The target is a protein from Alteromonas that contains a tyrosine-specific phosphatase domain. Its binding site spans a helix bearing aromatic side chains, a neighboring strand and nearby loops.

Target sequence: MADDNGRFPWFSLYGGKICFGNRPDTASWAPLLSAKVSHIATVQTRDENAADIRHQCLTSGLKWMWVPFETTSISASIEEAFLHQYLREITTVLKDGAHLYLHCDSTLSRCSLLFYALCHYNRLPSDSAYCALHSINPQANALSRRELKWAASLGHAALKG

Starting minibinder, 63 residues: QDELESLEKKVKKNPDDIKLWRDFKKLLKEEKSKYMTKEMIEYYIRRFEDFLERKLFNKNILQ

Modelled complex:
């Protein structure tokens, strides 16, 4: 989330800023407000209690988005259709100037793949998208080449569709 | 059976269409498809419900 100096790894896209990190806990909310976060996107499912974060956002005066992105391959074609809509919605709030914080679980895998797809959807060259991903998540090298190629292809497919 | 496959293609092409999703969900619940296990049907319904519900929450911030 924030580094030792309280700085968030913001990436500027359109008129907005985006980063991602761990699921907010009790200690997270003051730093998020100090960093001028305007939107929290919960990249978790109903079974992972996404609604708890919604309630915390309402209490804190932050806007809440739900992005129940799954990365399992069992239903890949339907998840791919959903992903297109997630990318459109995230892009819309960034074009409106949002300071958007995405979160998933502590692996950061879903946020990393979603962010990488978002970069490709917004026409960043592959090496620029890869650098941006690592600027936010230094541990992104844990993602496989196959996963990154999959996310990139989905970003490009969403742009064309 | 062809009706189920045809409606699934429409839903995938227009995943934000609530009416298509309701028709597909109804057919899934009534369907005794040889091609879908009970677990797969429950998974699709849960995924559709999460996706539709998120649209309602996200609508206010996209306006």
């Amino acid at each position: 989330m924030a580094d030792d100096n309280g700085r968030f790894p913001w990436f500027s896209l359109y008129g907005g800023k985006i980063c991602f990190g761990n699921r907010p806990d009790t200690a997270s909310w003051a730093p998020l407000l100090s960093a001028k976060v305007s939107h929290i996107a919960t990249v978790q499912t109903r079974d992972e209690n996404a609604a708890d974060i919604r309630h915390q956002c309402l209490t804190s005066g932050l806007k809440w988005m739900w992005v129940p992105f799954e990365t399992t391959s069992i239903s890949a074609s339907i998840e791919e259709a959903f992903l297109h809509q997630y990318l459109r919605e995230i892009t819309t709030v960034l074009k409106d100037g949002a300071h958007l914080y995405l979160h998933c679980d502590s692996t950061l895998s879903r946020c990393s793949l979603l962010f990488y797809a978002l970069c490709h959807y917004n026409r960043l060259p592959s090496d620029s998208a890869y650098c941006a991903l690592h600027s936010i998540n230094p541990q992104a090298n844990a993602l496989s080449r196959r996963e990154l190629k999959w996310a990139a292809s989905l970003g490009h497919a969403a742009l064309k569709g | 059976q062809d009706e189920l496959e045809s409606l699934e293609k429409k839903v995938k092409k227009n995943p934000d269409d609530i009416k298509l999703w309701r028709d597909f969900k109804k057919l899934l619940k009534e369907e005794k498809s040889k091609y879908m296990t009970k677990e797969m049907i429950e998974y699709y319904i849960r995924r559709f419900e999460d996706f539709l519900e998120r649209k309602l929450f996200n609508k206010n911030i996209l306006q």

The binder's third helix makes most of the contacts, lying across target W66, P68, F82 and Y86, with charged target residues R46, E79 and E89 around them. Every structure and outcome here is computed, and none rests on a binding measurement.

Each round mutates the current lead, initially the starting binder, and mutations are kept only if the prediction improves.

## Round 1

Does Y44H+R54Y weaken binding? Yes, the prediction is weaker. In the third helix, binder H44 trades contact with target I78 for a hydrogen bond to E79. Binder Y54 gives up the salt bridge to target E89 and bonds to the Q85 backbone. These new bonds may not repay the losses.

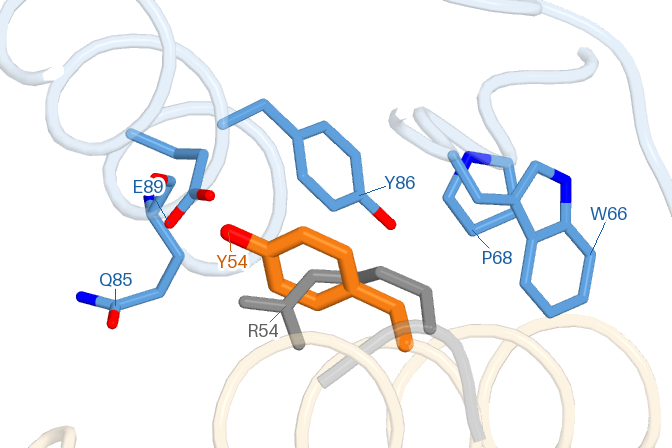
R54Y beside target W66, P68, Q85, Y86 and E89, with the old side chain gray, the new one orange and the target's residues blue. Here and below, any dashes link polar atoms that lie close in one sampled model; some don't hold up in repeat predictions, and the text doesn't count them.

## Round 2

Would ordering Y44V+E53W give me a better binder? No, a predicted equivalent. Binder V44 only grazes target I74 and I78, while W53 rests against target R46 without the former salt bridge. New hydrogen bonds elsewhere, including binder Y43 to target T72, may compensate.

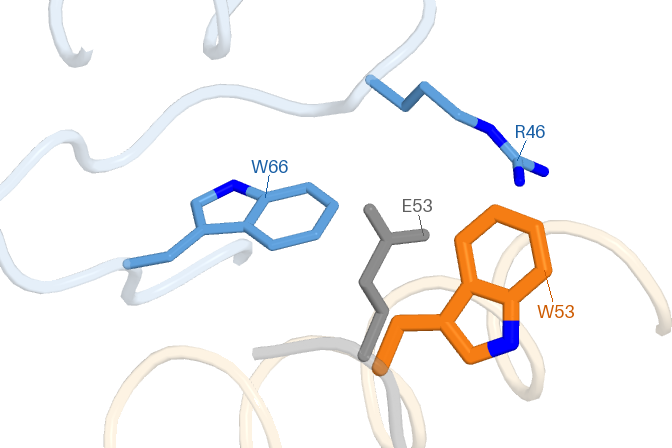
E53W with target R46 and W66.

## Round 3

Is the R46K+R47N+N58W variant worse at binding than the current lead? Yes, it is predicted to be far worse. No reliable pose emerges, so only the old contacts offer clues. Binder R47 forms a salt bridge with target E79, which neutral asparagine cannot keep. Binder N58 hydrogen-bonds to target E89 and the W66 backbone, where tryptophan may be too bulky.

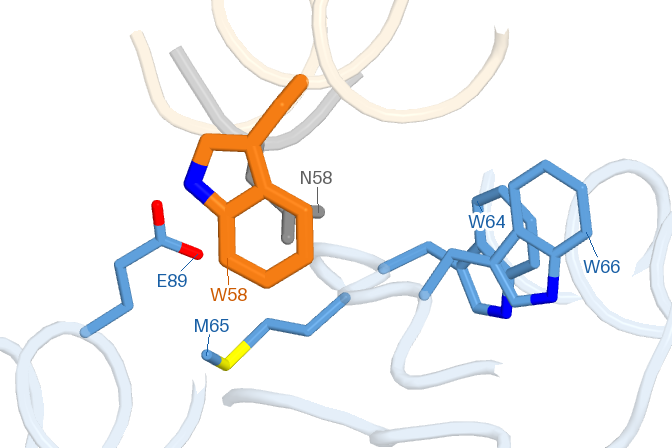
N58W with target W64, M65, W66 and E89.

## Round 4

Does F48H+N58P+I61M disrupt association with the target? Yes, severely in the model. The binder shifts: H48 keeps target F82 but loses I78, P58 makes no lasting contact, and M61 moves from target K63 and M65 to target R54. Proline removes the asparagine's hydrogen bonds and may also distort the third helix.

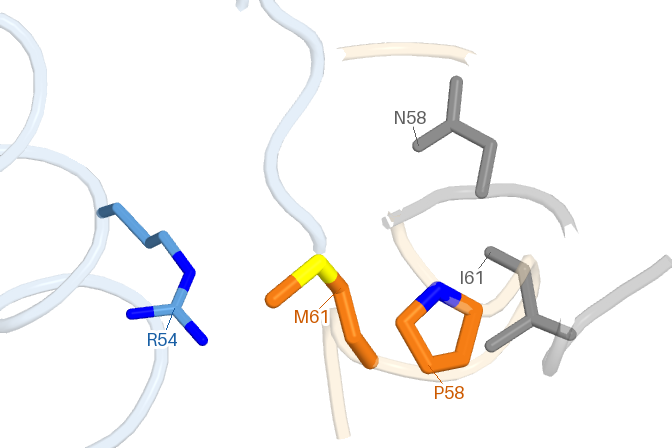
I61M and N58P with target R54, the old binder laid onto the new pose.

## Round 5

Is binding lost with K13E+R47Q+F51Q? Yes, predicted binding declines. Binder Q47 loses the salt bridge to target E79 and the bond to the P68 backbone, a plausible cause. Binder Q51 keeps target F82 and exchanges aromatic contact with Y86 for a hydrogen bond. Binder position 13 stays off the interface.

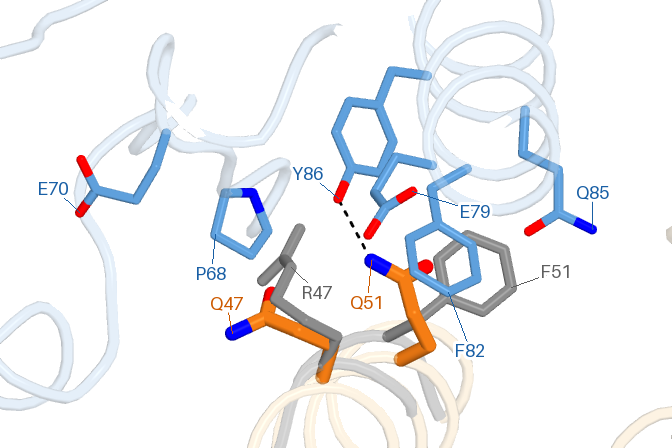
R47Q and F51Q with target P68, E70, E79, F82, Q85 and Y86.

## Round 6

Does Q1M+F51N+R54A weaken binding? No, predicted binding looks unaffected. Binder N51 touches target F82 and hydrogen-bonds to Y86. Binder A54 still meets target W66, P68 and Y86, suggesting that the lost E89 salt bridge is dispensable. The binder's first residue makes no steady contact.

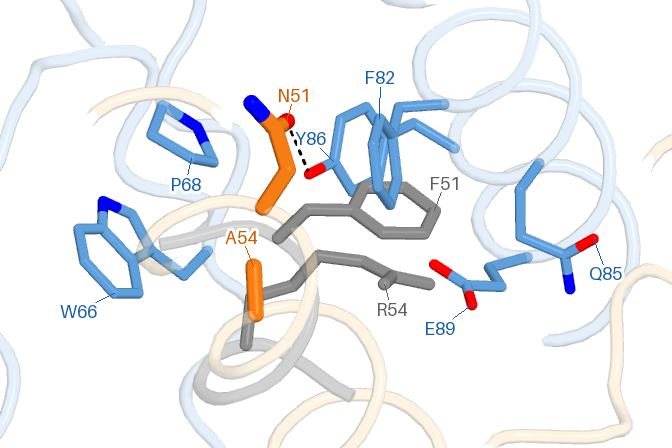
R54A and F51N with target W66, P68, F82, Y86 and E89.

## Round 7

Would ordering D50E+F51N+R54S give me a better binder? No, the model rates it equivalent. Binder E50 reaches target T45 and exchanges its salt bridge with target R46 for a backbone hydrogen bond. Binder N51 bonds to target E79 and Y86, and S54 to Y86 and the W66 backbone. These polar contacts may balance the lost salt bridges and aromatic ring.

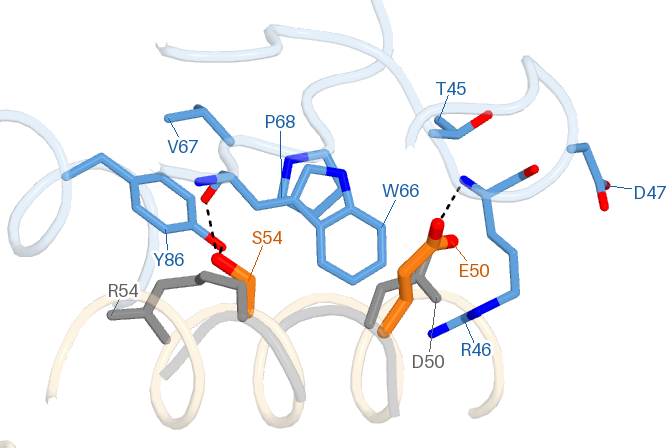
R54S and D50E with target T45, R46, W66, P68 and Y86.

## Round 8

Is the W21F+R47K+E49D variant worse at binding than the current lead? Yes, it is predicted to be worse. Binder K47 forms salt bridges with target E70 and E79 but leaves F82, so charge alone may not replace arginine. Binder F21, in the second helix, still touches target F82, and D49 remains peripheral.

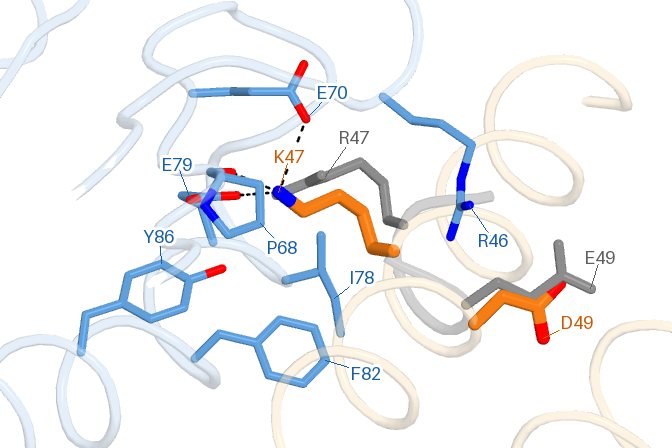
R47K and E49D with target R46, P68, E70, E79 and F82.

## Round 9

Does K12R+R54L disrupt association? Yes, predicted association suffers badly. The model cannot place the binder with confidence. In the current lead, first-helix K12 contacts target S77 and I78, while binder R54 pairs with target E89. Other variants tolerate losing those contacts, so they do not explain this result.

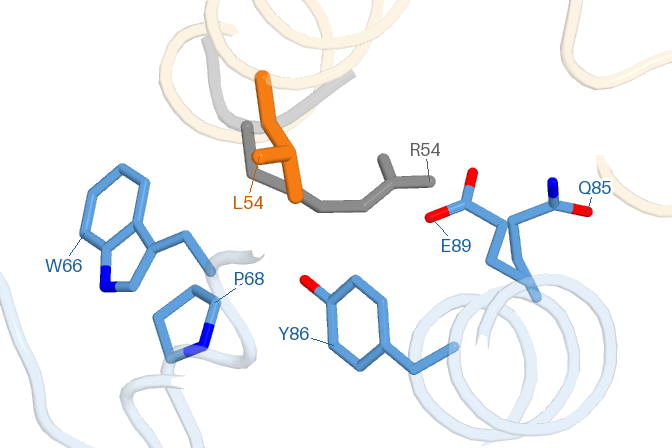
R54L with target W66, P68, Y86 and E89.

## Round 10

Is binding lost with K12L+F51L+R54Y? No, it is preserved in the prediction. Binder L12 still lies against target S77 and I78, and L51 keeps only F82. Binder Y54 contacts target W66 and Y86 and hydrogen-bonds to E89, so tyrosine can apparently be accommodated here.

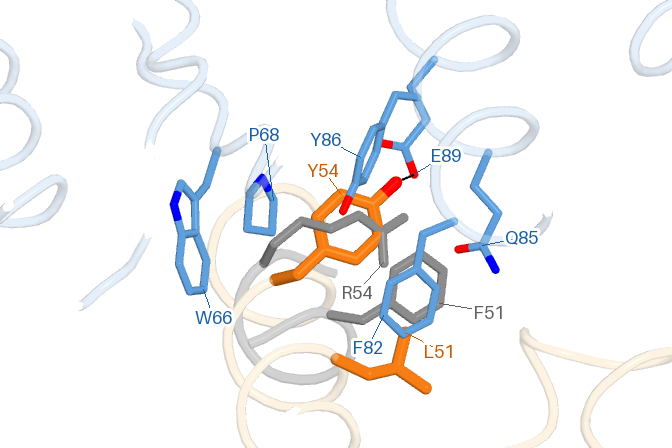
R54Y and F51L with target W66, F82, Y86 and E89.

## Round 11

Does P15E+R46Y+F48Q weaken binding? Yes, the predicted loss is large. No dependable pose is found. In the current lead, binder loop residue P15 covers target A81 and F82, and F48 covers I78 and F82. Polar replacements probably suit this hydrophobic patch poorly, though binder R46, near target D47, changes too.

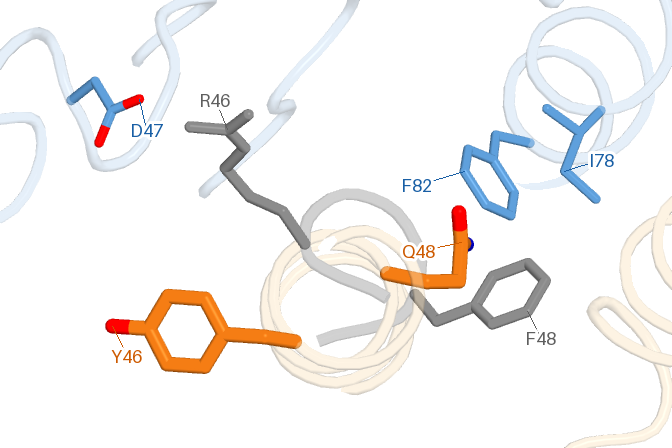
R46Y and F48Q with target D47, I78 and F82, the variant laid onto the earlier design's pose.

## Round 12

Would ordering Y43R+L62V give me a better binder? No, a worse one by prediction. Binder R43 loses the tyrosine's contacts with target S75 and E79, and the shorter V62 no longer reaches target T92. Both ends of the third helix's contact face seem to loosen.

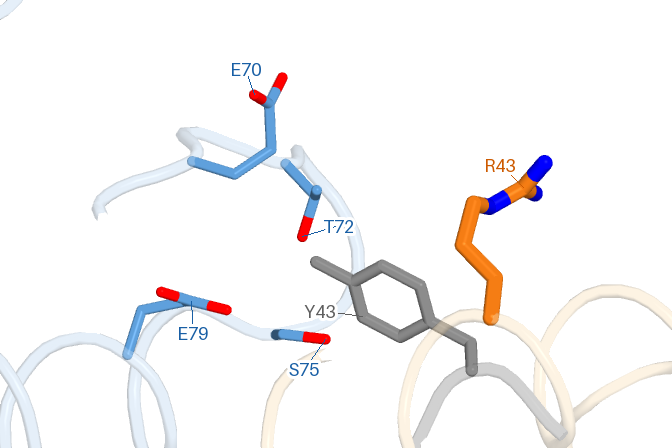
Y43R with target E70, T72, S75 and E79.

## Round 13

Is the K12R+R47H variant worse at binding than the current lead? Yes, far worse in the model. Its placement is unreliable. Histidine is shorter than arginine and mostly neutral, so it probably cannot keep the salt bridge to target E79. However, binder K12R also appears in round 9 and may share the blame.

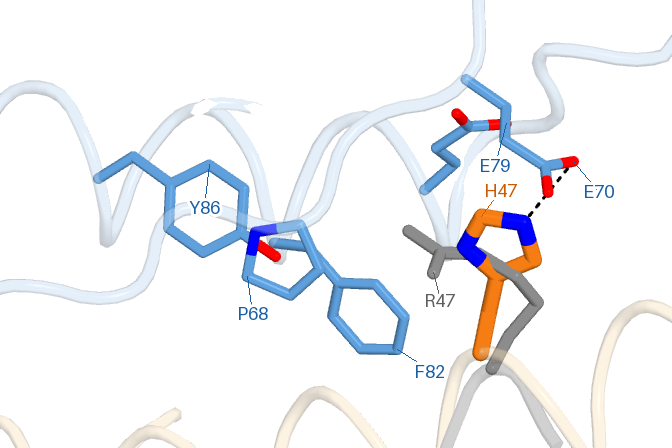
R47H with target P68, E70, E79 and F82.

## Round 14

Does R47M+I61P disrupt association? Yes, heavy disruption is predicted. Again there is no trustworthy pose. Methionine at binder 47 offers length but no charge for target E79. Proline may unsettle the helix end, where binder I61 rests on target K63 and M65.

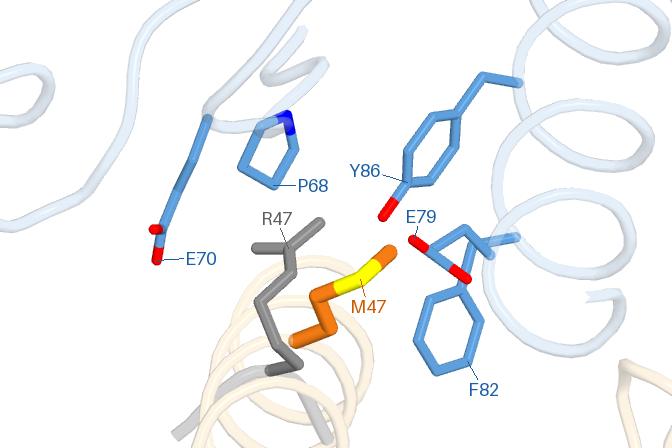
R47M with target P68, E70, E79 and F82.

## Round 15

Is binding lost with M36A+R54A? No, predicted binding improves, and this variant becomes the current lead. Binder A54 fits against target W66 and P68, while loop position 36 stays off the interface. Binder K12 leaves target S77 and I78, but P15 meets target R88, D16 forms a salt bridge with it, and W21 reaches Q85.

The smaller side chain may let the binder settle differently. R54A brings no gain alongside F51N in round 6, however, and neither mutation here is tested alone.

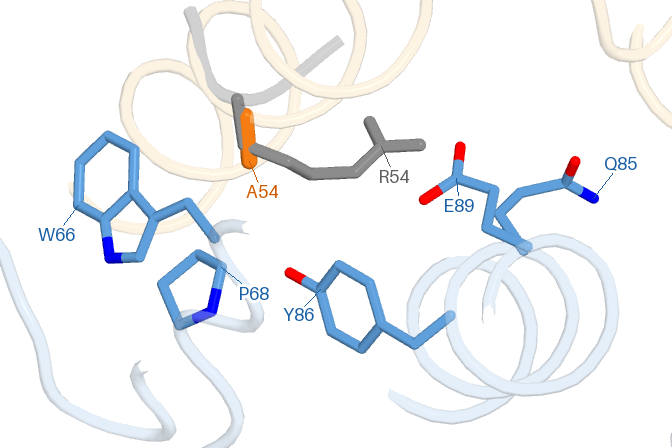
R54A with target W66, P68, Y86 and E89.

## Round 16

Does F51N+K55R weaken binding? Yes, the model says it does. Binder N51 hydrogen-bonds to target Y86 but loses the ring's contact with Q85 and Y86. Binder R55 keeps the salt bridge to target E89 but drops the hydrogen bond to Q85. F51N is tolerated in rounds 6 and 7, so K55R or the changed context may matter.

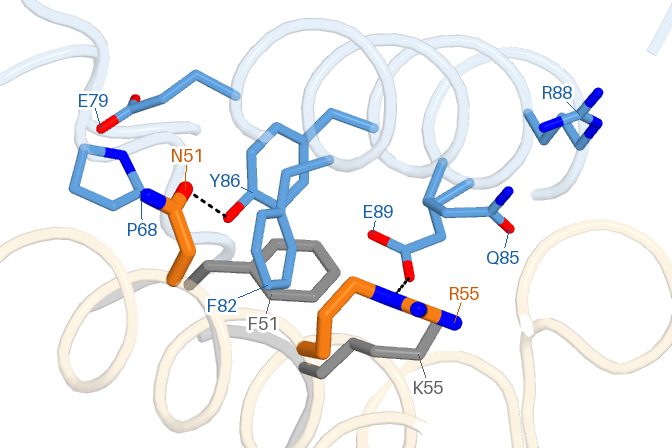
F51N and K55R with target F82, Q85, Y86 and E89.

## Round 17

Would ordering E8Y+D23E+D50E give me a better binder? Yes, a predicted improvement, which becomes the current lead and retains M36A+R54A. Binder Y8 gives the first helix a new contact with target A81, while E23 makes no steady contact.

Binder E50 loses the salt bridge to target R46 but rests against it and keeps the backbone bond. Binder R47 gains a salt bridge with target E70. Added surface contact may help, but no mutation can take sole credit.

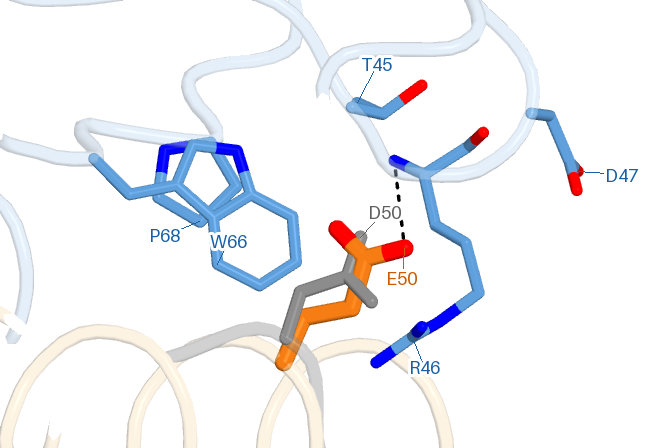
D50E with target T45, R46, W66 and P68.

## Round 18

Is the Y35T+L52V+F57I variant worse at binding than the current lead? Yes, much worse by prediction. Binder I57 keeps target R54 and W64 but loses W66, perhaps because it lacks a broad aromatic face. Binder positions 35 and 52 make no lasting target contact, though they could affect the fold.

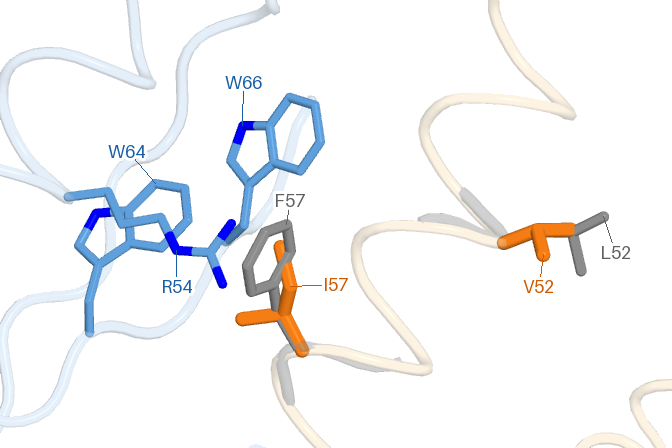
F57I and L52V with target R54, W64 and W66.

## Round 19

Does F51N+K55R disrupt association in the current lead? Yes, and here the predicted loss is large. Binder N51 bonds to target E79 and Y86, while R55 again loses the hydrogen bond to Q85. Binder Y8 leaves target A81, D16 loses R88 and W21 loses Q85. The pair seems to undo contacts gained in rounds 15 and 17.

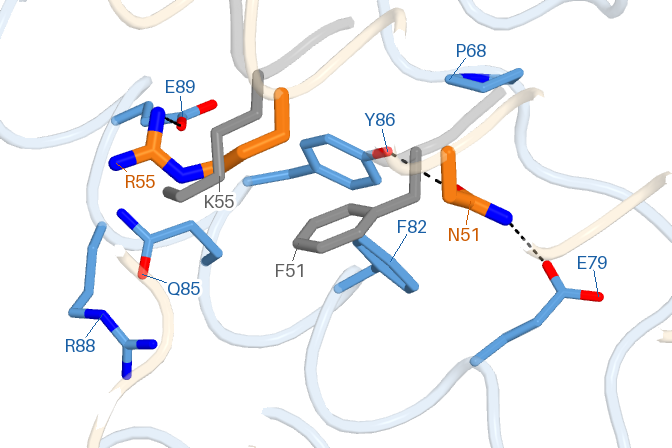
F51N and K55R with target E79, F82, Q85, Y86, R88 and E89.

## What this target wants

The best design comes from round 17 and carries E8Y+D23E+M36A+D50E+R54A. It is predicted to bind far better than the start, with a confidently modelled interface.

Final sequence: QDELESLYKKVKKNPDDIKLWREFKKLLKEEKSKYATKEMIEYYIRRFEEFLEAKLFNKNILQ

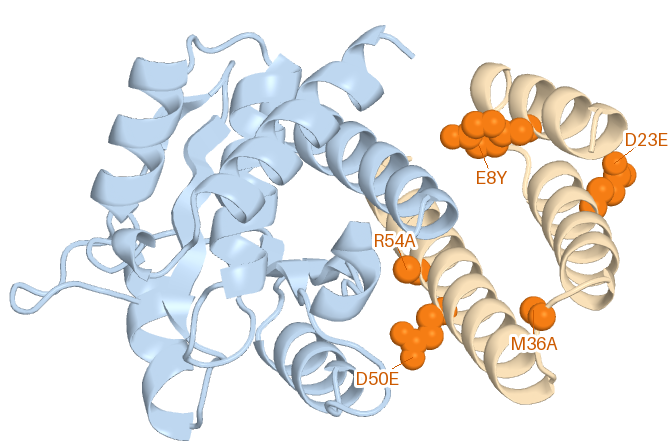
The final complex, with the target pale blue, the binder pale orange and side chains that differ from the start as orange spheres.

Because mutations come in groups, these preferences are inferences. The predictions most consistently favor arginine at binder 47, facing target E70, E79 and the P68 backbone. Every variant replacing it fares worse. They also favor aromatic binder residues: F48 against target I78 and F82, F57 against target W64 and W66, and Y43 bonding to target E70 and T72. Binder F51 is replaceable in some settings, but is best kept together with K55, which bonds to target Q85 and E89.

At binder 54, the best prediction has a small alanine against target W66 and P68, though serine and tyrosine can be tolerated. Acidic binder residues 50 and 53 suit the area around target R46. Binder N58 supplies hydrogen bonds to the target's strand and E89, with hydrophobic I61 and L62 beside it. At the edge, binder Y8 covers target A81 and D16 pairs with target R88.

The predictions argue against proline at binder 58 or 61, polar side chains at 48, arginine at 12, and the combination F51N+K55R.